The target was a SARP family transcriptional regulator from Actinomycetes, possibly a single domain of it.

Target sequence: MGWAQPGSAGPRTAVCASGKTGSGEGLRATAQLALFGGFELRLGGEKVGLPVHAQRVLAYLALRKMAGEECGRQVLAERLWENSSPERSSASLRTALWRIRRAGPELLAGDGDRVTLADYVEVDVDRFRRRAEAMLSGTGGTQAHVRTLCTAAELLPGWDEDWLLLCREQVRLLRLHTLEAVARRYCEQGRYPQAIDLILRVVAEEPLRESAQAILIEAHLGEGNAAEARRQFDRFAATLWRELELRPSAELGHRVGLPVCAATTRS

Starting nanobody, numbered sequentially along the chain: QVQLVESGGGLVQAGGSLRLSCAASGFTSNIKLMAWYRQAPGKEREWVAAIFVGNGNIKYADSVKGRFTISRDNAKNTVYLQMNSLKPEDTAVYYCYVNSRRQYWGQGTQVTVSA

Here is the predicted structure of the unmutated complex.
């Protein structure tokens, strides 16, 4: 195909069949890549199907671009086809890249050896990250943006890729840290029902996270619900003991009316 | 039952070293990842280093490369973090993290690096 072969240099109209390829190509069609809840690519609002390995390449590039990294072709082939010979991994990568370019010739950028996701492609994970960082800095946080934090979708569920384990955890921790920060801000403002609504989501996902439990307990105390604060502490203590044989901090126990005692205070 | 037992934190002068350990026991599912995270006051918890148990791959955050070394005792499911050339900005609570069927966190251990 004369489209993106190395050394292909024809005019755009000569490389891309002008009349027929004008769909999406005659316009800079919008490009949206969804990674939350599963892989989905849309060009000009239309779903575009890709084979599994093309999906893997595109998702990997999107996540690396968020980290500010470009990938060389050799590194990309090695990381996505770890159990293949260099010859087979390179061939598999070429096929995947060809499928991506055929679906949308402007989706990939970079020079000869390096490949990256084009800047105009809107990635839902990157949008989420930008909104979360704004809320952490105190410059964002509309109700619509807070609601997007409450979405429970996982990054590429069902995919069993080692490189996703850290990405999923980073996204999950960013979401939880942001929810915690907004809930704490609501507590400081006396908006206790709103704080409880947000922090219950953090507690449900990480019941062992004492900082989130503390916010929930403080919100109950702020509403004058001392009994509920104590019940929440007791549930947290039971869960922490069952899972890890650890106890909550003495400071949190004191907050709900327990005496500060234990070997640590005596020794 | 699952246990994550952390040790090795403390106070150290800049340029010094500490070794953290985390003994992981009670897992009924295969461990996929063992890692260290840290959280400084007012900041989000950040990843420091990881071992992918299945293939032995090791990764580090850029801020600690060349100074920190993660290692694992395969027989004991214990993960270590050797921290050399410590800087005041390494001051944080360090958390042991294990991923298997779900995420497990230790309580954390304080590391304080004085100027």
């Amino acid at each position: 195909m004369g489209w993106a072969q190395p050394g292909s240099a024809g005019p755009r109209t000569a490389v891309c069949a002008s009349g027929k390829t004008g769909s999406g190509e005659g316009l800079r069609a919008t490009a949206q890549l969804a990674l939350f809840g599963g892989f989905e690519l849309r060009l000009g609002g239309e779903k575009v199907g890709l084979p599994v390995h093309a999906q893997r390449v595109l998702a990997y590039l999107a996540l690396r671009k968020m980290a500010g990294e470009e990938c060389g072709r050799q590194v990309l082939a090695e990381r996505l086809w770890e159990n293949s010979s260099p010859e087979r991994s390179s061939a598999s990568l070429r096929t995947a890249l060809w499928r991506i370019r055929r679906a949308g010739p402007e989706l990939l950028a970079g020079d000869g050896d390096r490949v990256t996701l084009a800047d105009y492609v809107e990635v839902d994970v990157d949008r989420f990250r930008r909104r979360a960082e704004a809320m952490l800095s105190g410059t964002g946080g509309t109700q619509a943006h807070v609601r997007t934090l409450c979405t429970a979708a996982e990054l590429l569920p069902g995919w069993d890729e080692d490189w996703l384990l850290l990405c999923r955890e980073q996204v999950r921790l960013l979401r939880l840290h942001t929810l915690e920060a907004v809930a704490r801000r609501y507590c400081e403002q006396g908006r206790y029902p709103q704080a409880i609504d947000l922090i219950l989501r953090v507690v449900a996902e990480e019941p062992l996270r004492e900082s989130a439990q503390a916010i929930l307990i403080e919100a109950h105390l702020g509403e004058g619900n001392a009994a509920e604060a104590r019940r929440q502490f007791d549930r947290f203590a039971a869960t922490l003991w069952r899972e890890l044989e650890l106890r909550p901090s003495a400071e949190l126990g004191h907050r709900v009316g327990l005496p500060v005692c234990a070997a640590t205070t005596r020794s | 039952q699952v246990q994550l037992v952390e040790s090795g934190g403390g106070l150290v002068q800049a340029g010094g070293s500490l070794r953290l350990s985390c003994a992981a026991s009670g897992f009924t599912s295969n461990i996929k990842l063992m890692a260290w995270y840290r959280q400084a006051p007012g900041k989000e918890r950040e990843w420091v280093a990881a071992i992918f148990v299945g293939n032995g791959n090791i990764k580090y955050a850029d801020s600690v490369k060349g100074r920190f070394t993660i290692s694992r005792d395969n027989a004991k499911n214990t993960v270590y973090l050797q921290m050399n050339s410590l800087k005041p900005e390494d001051t944080a609570v360090y958390y042991c993290y294990v991923n298997s069927r779900r995420q497990y966190w230790g309580q954390g251990t304080q590391v304080t690096v004085s100027a």

All structures and outcomes here came from a predictive model rather than from measurement, and real binding may differ.

## Round 1: L33M

The swap L33M improved predicted binding. In CDR1, the binder's Leu33 had only grazed the target's Leu166, and Met33 held no consistent contact in this model, so the contacts did not explain the gain. Methionine is also hydrophobic, but its unbranched, flexible chain may have fitted the space more easily. Met33 entered the baseline.

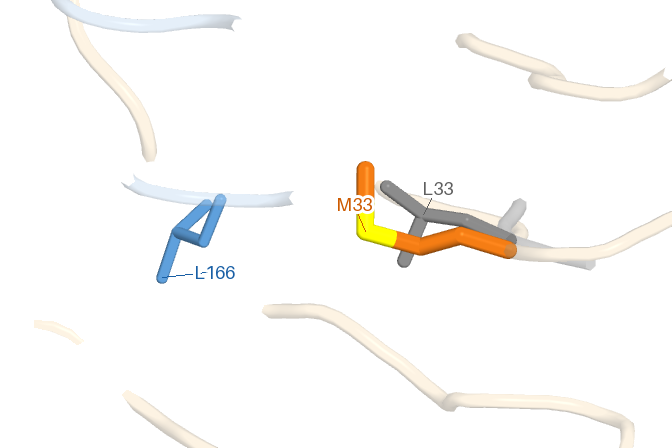
L33M near the target's Leu166, with the old side chain in gray, the new one in orange and target residues in blue. The close-ups each come from a single predicted structure, whose polar contacts are dashed; some don't hold up in repeat predictions, and the text doesn't count them.

## Round 2: F52H

With F52H, predicted binding was sharply reduced. The binder's Phe52, in CDR2, had rested against the target's helical Asp162, Leu165 and Leu166. With histidine there, the model could not place the nanobody reliably. The smaller, more polar ring was probably a poor cover for the leucines' hydrophobic surface. Phe52 stayed.

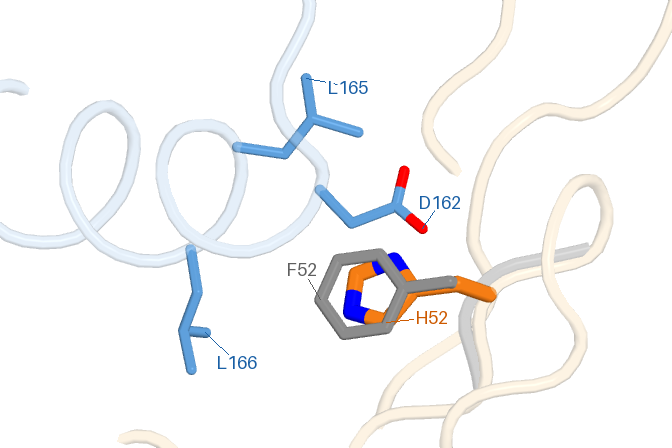
F52H overlaid on the earlier design's pose, with the target's Asp162, Leu165 and Leu166.

## Round 3: N57S/Y97M

The pair N57S/Y97M greatly reduced predicted binding. In the baseline, CDR2's Asn57 hydrogen-bonded to the target's Glu82, while CDR3's Tyr97 lay against the target's Glu169 and hydrogen-bonded to it. The variant gave no dependable complex. Serine has a shorter reach than asparagine, and methionine lacks tyrosine's ring and hydroxyl, so either swap could have been responsible. Neither was kept.

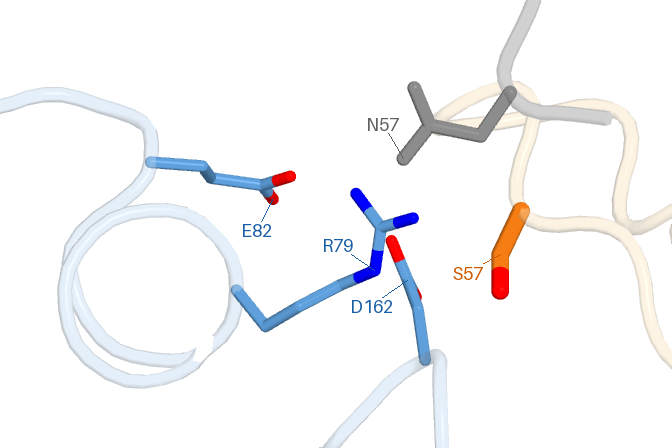
N57S with the target's Arg79, Glu82 and Asp162.

## Round 4: R102F

Predicted binding was reduced by R102F. Arg102, in the binder's CDR3, had formed a salt bridge with the target's Glu243, and the variant's placement was too uncertain to show new contacts. Phenylalanine cannot pair with a carboxylate, and a hydrophobic ring may have been unwelcome in this polar setting. The baseline retained Arg102.

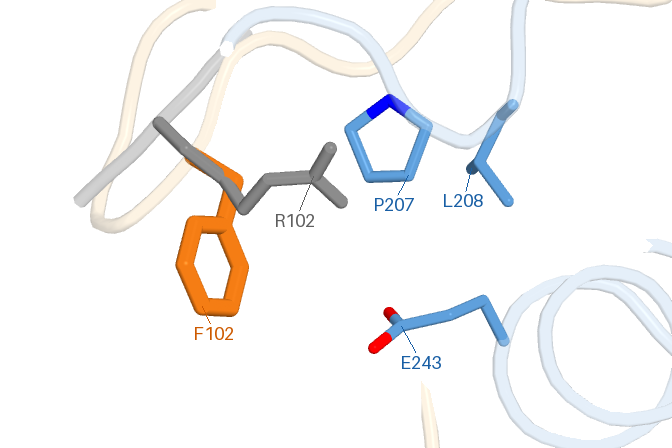
R102F overlaid on the earlier design's pose, with the target's Pro207, Leu208 and Glu243.

## Round 5: N30T/G54R

Together, N30T/G54R improved predicted binding. The binder's position 30, in CDR1, had no lasting contact as either asparagine or threonine. In CDR2, Gly54 had made none either, but Arg54 reached the target's Asp162 and formed a salt bridge. A long, positive side chain suited this acidic patch and was the likelier source of the gain, although it was not tested alone.

Elsewhere, the binder's Gln1 left the target's Glu245, and Arg102 lost its bridge to Glu243. That bridge was apparently dispensable here, so its loss may not have been the whole explanation for round 4. Both swaps were carried forward.

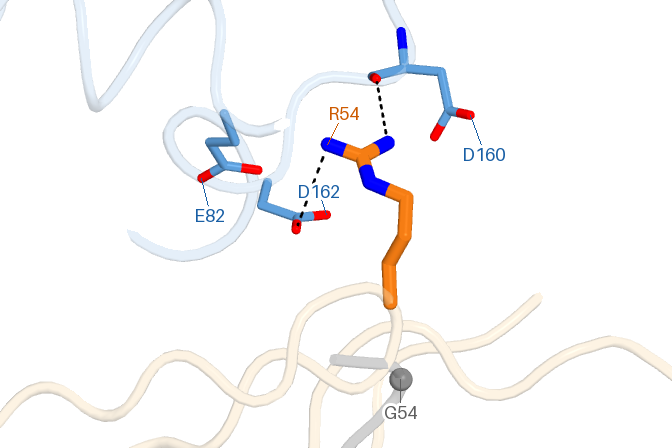
G54R with the target's Glu82, Asp160 and Asp162.

## Round 6: M33W/Y97N

M33W/Y97N left predicted binding much reduced. In the current baseline, the binder's Met33 had settled against the target's Leu165 and Leu166, and Tyr97 still held Glu169. The model found no convincing arrangement for the variant. Tryptophan may have been too bulky beside the leucines, and asparagine too short to stand in for tyrosine. As in round 3, a second swap obscured the cost of losing Tyr97. The baseline stood.

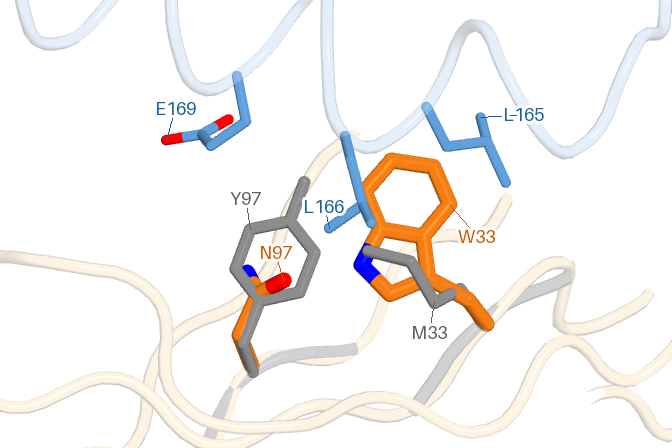
M33W/Y97N overlaid on the earlier design's pose, with the target's Leu165, Leu166 and Glu169.

## Round 7: R54P/Q103H

A large reduction in predicted binding followed R54P/Q103H. The binder's Pro54 made no stable contact where Arg54 had bridged to the target's Asp162. In CDR3, His103 kept Gln103's contact with the target's Arg172 and added a hydrogen bond to Glu169. The binder's Asn57 also gained a hydrogen bond to Asp162, and its Lys59 a salt bridge to Glu82.

These additions did not rescue the design. Proline removed the positive charge and may have constrained the CDR2 backbone, making it the more obvious suspect, though histidine could not be cleared. Both swaps were dropped.

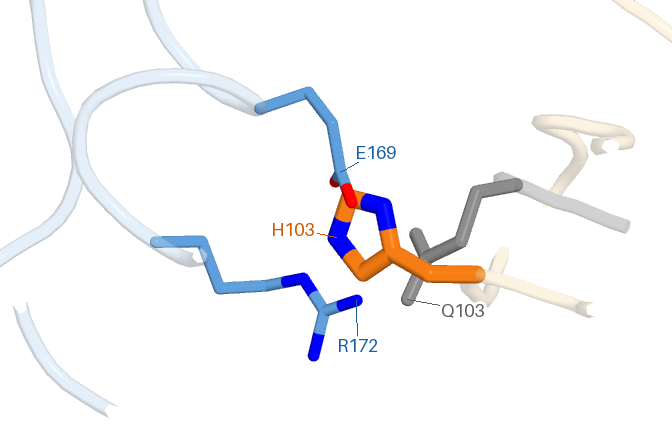
Q103H with the target's Glu169 and Arg172.

## Round 8: M33F

On its own, M33F reduced predicted binding. The binder's Phe33 touched the target's Leu165 and Leu166, as Met33 had, and also reached Glu169. The binder's Val2 gained a backbone hydrogen bond with the target's Glu243 and a contact with Leu244, while Asn57 hydrogen-bonded to Asp162. The binder's Arg45 also moved away from the like-charged Arg209 of the target.

These changes looked favorable and did not account for the outcome. Since methionine had now outperformed both leucine and phenylalanine, the site may have preferred a slender, adaptable chain to a branched or rigid one. Met33 remained.

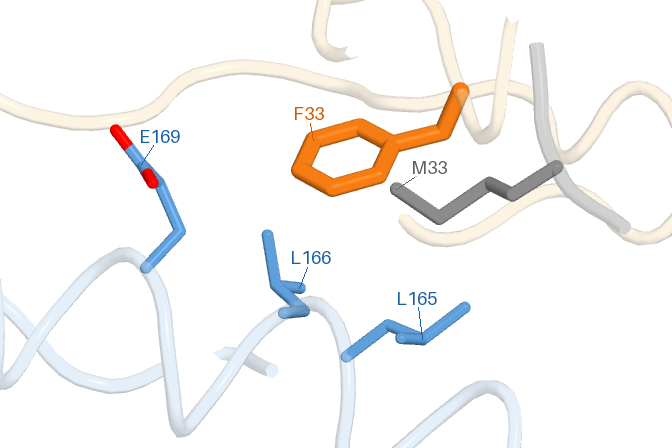
M33F with the target's Leu165, Leu166 and Glu169.

## Round 9: M33L/R54E

Combining M33L/R54E reduced predicted binding steeply. The baseline's Met33 had covered the target's Leu165 and Leu166, and Arg54 had paired with Asp162; the variant had no trustworthy placement. Returning to leucine undid the swap from round 1, but the starting design had docked with Leu33. This pointed more toward Glu54, whose negative charge would be expected to repel the target's Asp160 and Asp162. The pair was discarded.

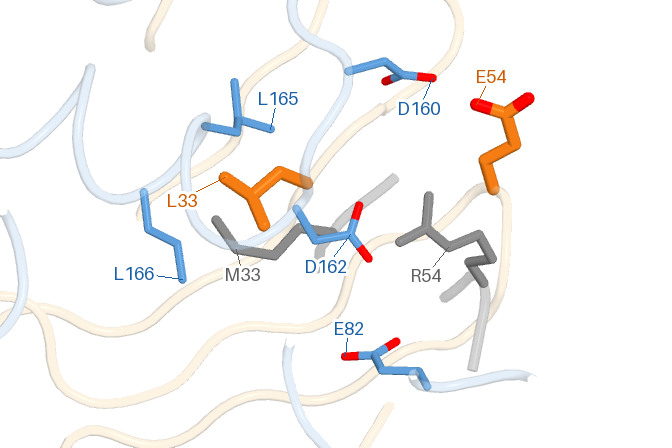
M33L/R54E with the target's Glu82, Asp160, Asp162, Leu165 and Leu166.

## Round 10: N57V/N99G

Under N57V/N99G, predicted binding was strongly reduced. The binder's Asn57 had hydrogen-bonded to the target's Glu82, and Asn99, in CDR3, had just brushed Leu165. No new contacts could be read with confidence. Valine's side chain cannot hydrogen-bond, and glycine may have loosened CDR3, but the two effects could not be separated. Both asparagines stayed.

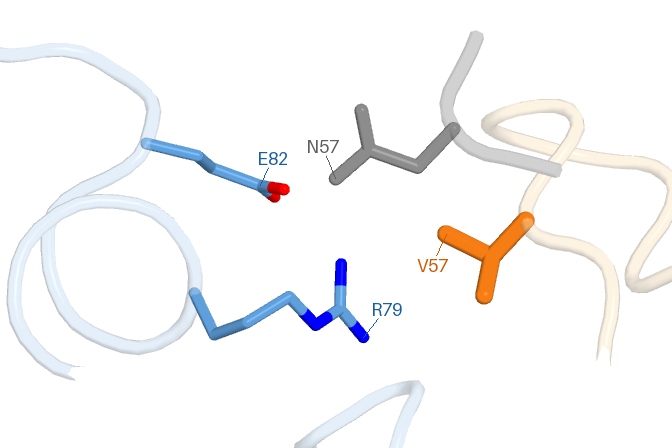
N57V with the target's Arg79 and Glu82.

## Round 11: R54Y/Y97K

The swaps R54Y/Y97K reduced predicted binding by a wide margin. They replaced the binder residues that had held the target's Asp162 and Glu169, and the model no longer settled on a complex. Tyr54 lacked the charge for a salt bridge. Lys97 could in principle have paired with Glu169, but it offered no flat ring to lie against that side chain. Either loss may have mattered, and the baseline was left as it was.

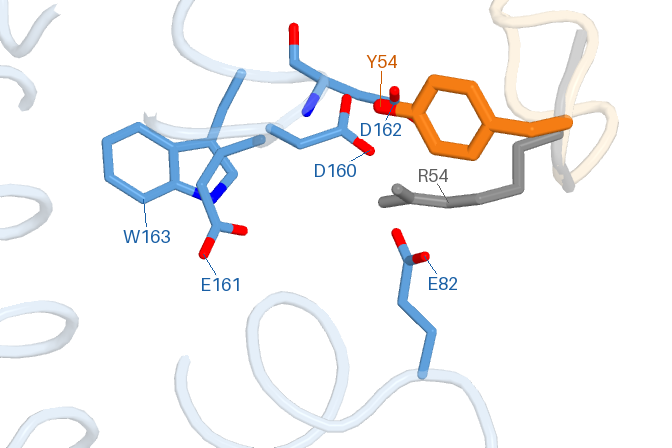
R54Y overlaid on the earlier design's pose, with the target's Glu82, Asp160, Glu161, Asp162 and Trp163.

## Round 12: R54Y/Q103K

Predicted binding was heavily reduced with R54Y/Q103K. The binder's Arg54 had bridged to the target's Asp162 and Gln103 had leaned on Arg172, whereas the variant's position was unresolved. Lys103 would have brought a positive charge next to that arginine, a plausible source of repulsion. Every replacement of Arg54 had now come with a large loss, which suggested that it mattered, though each had included another swap. Arg54 and Gln103 were retained.

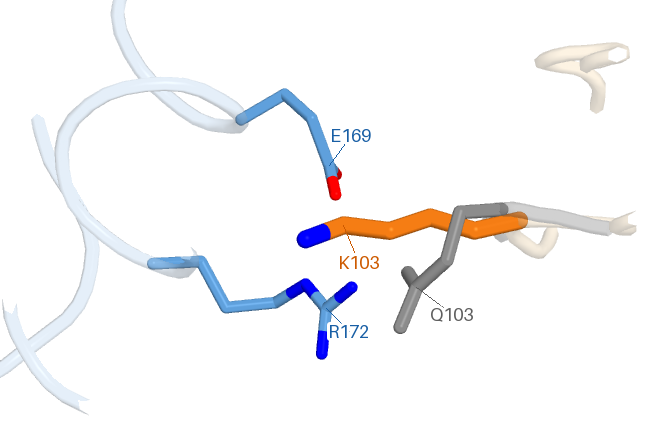
Q103K overlaid on the earlier design's pose, with the target's Glu169 and Arg172.

## Round 13: I58T/R101D

I58T/R101D brought improved predicted binding. Neither the binder's position 58 in CDR2 nor position 101 in CDR3 held a persistent target contact before or after, and Asn57 lost its hydrogen bond to the target's Glu82. The contacts therefore offered no explanation. A more polar residue at 58 or the charge reversal at 101 might have altered the loops indirectly. Both joined the baseline.

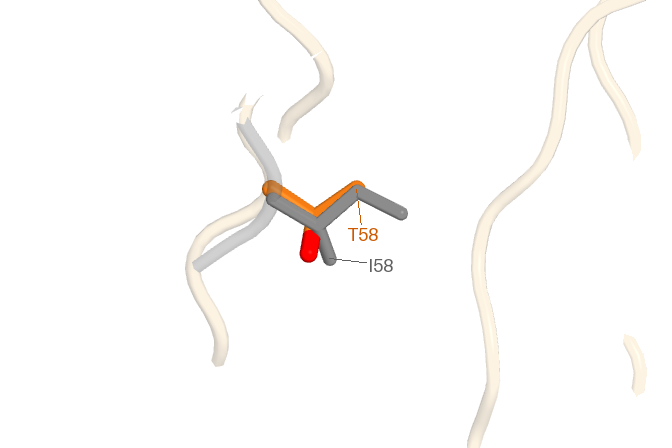
I58T, with no target residue near enough to be drawn.

## Round 14: A50S/N57V

For A50S/N57V, predicted binding was greatly reduced. In CDR2, Ser50 lightly touched the target's Leu166, where Ala50 had made no regular contact. Asn57 had skimmed the target's Glu82, while Val57 skimmed Arg79 instead. The whole nanobody shifted, bringing its Lys59 close to the like-charged Arg79.

A hydroxyl beside leucine, a hydrophobic valine among charged residues, or the resulting repulsion could each have contributed. Loss of the Glu82 hydrogen bond could not have been the cause, since the baseline already lacked it. Neither swap was adopted.

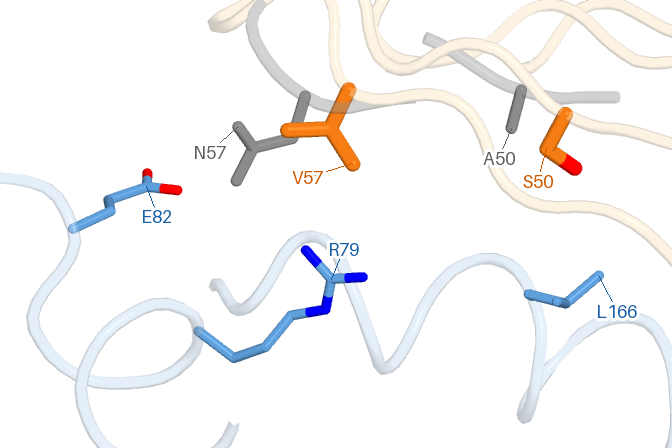
A50S/N57V with the target's Arg79, Glu82 and Leu166.

## The resulting design

The best design was the baseline from round 13, carrying N30T/L33M/G54R/I58T/R101D. Its predicted binding was much improved over the start, and its interface was modelled with confidence.

Final sequence: QVQLVESGGGLVQAGGSLRLSCAASGFTSTIKMMAWYRQAPGKEREWVAAIFVRNGNTKYADSVKGRFTISRDNAKNTVYLQMNSLKPEDTAVYYCYVNSDRQYWGQGTQVTVSA

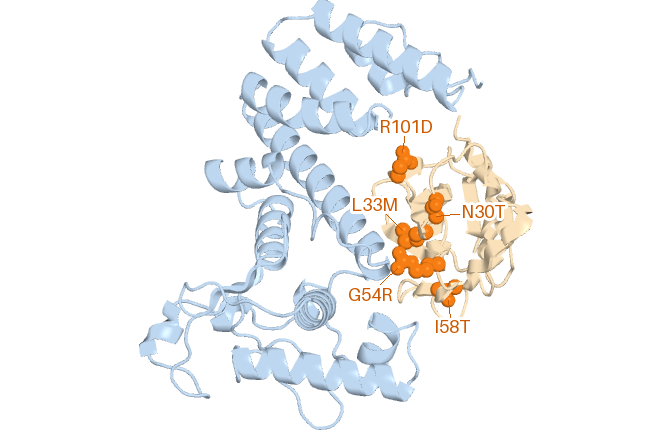
The whole final complex, with the target in pale blue, the binder in pale orange and side chains that differ from the start as orange spheres.

## What the predictions favored

The predictions favored hydrophobic cover over the target's helical Leu165 and Leu166. The binder's Met33 touched both, Phe52 and Lys32 lay against Leu165, and Trp47 met Leu166. Single swaps supported a flexible methionine at 33 over leucine or phenylalanine, and phenylalanine at 52 over histidine.

The neighboring acidic residues appeared to want a positive charge and hydrogen-bond donors. The binder's Arg54 bridged to Asp160 and Asp162, Asn55 hydrogen-bonded to Glu82, and Tyr97 met Glu169 with both packing and a hydrogen bond. Neutral Gln103 sat against the target's Arg172. The binder's framework completed the surface, with Tyr37 on Leu173, Glu44 on His177 and Gln107 on Leu244, although these positions were never varied.

The predictions argued against large rings at binder position 33, phenylalanine at 102, and replacing Arg54, Asn57, Tyr97 or Gln103, with the last four judged only from paired swaps. They also cautioned against placing like charges face to face, and against assuming that added contacts meant better predicted binding.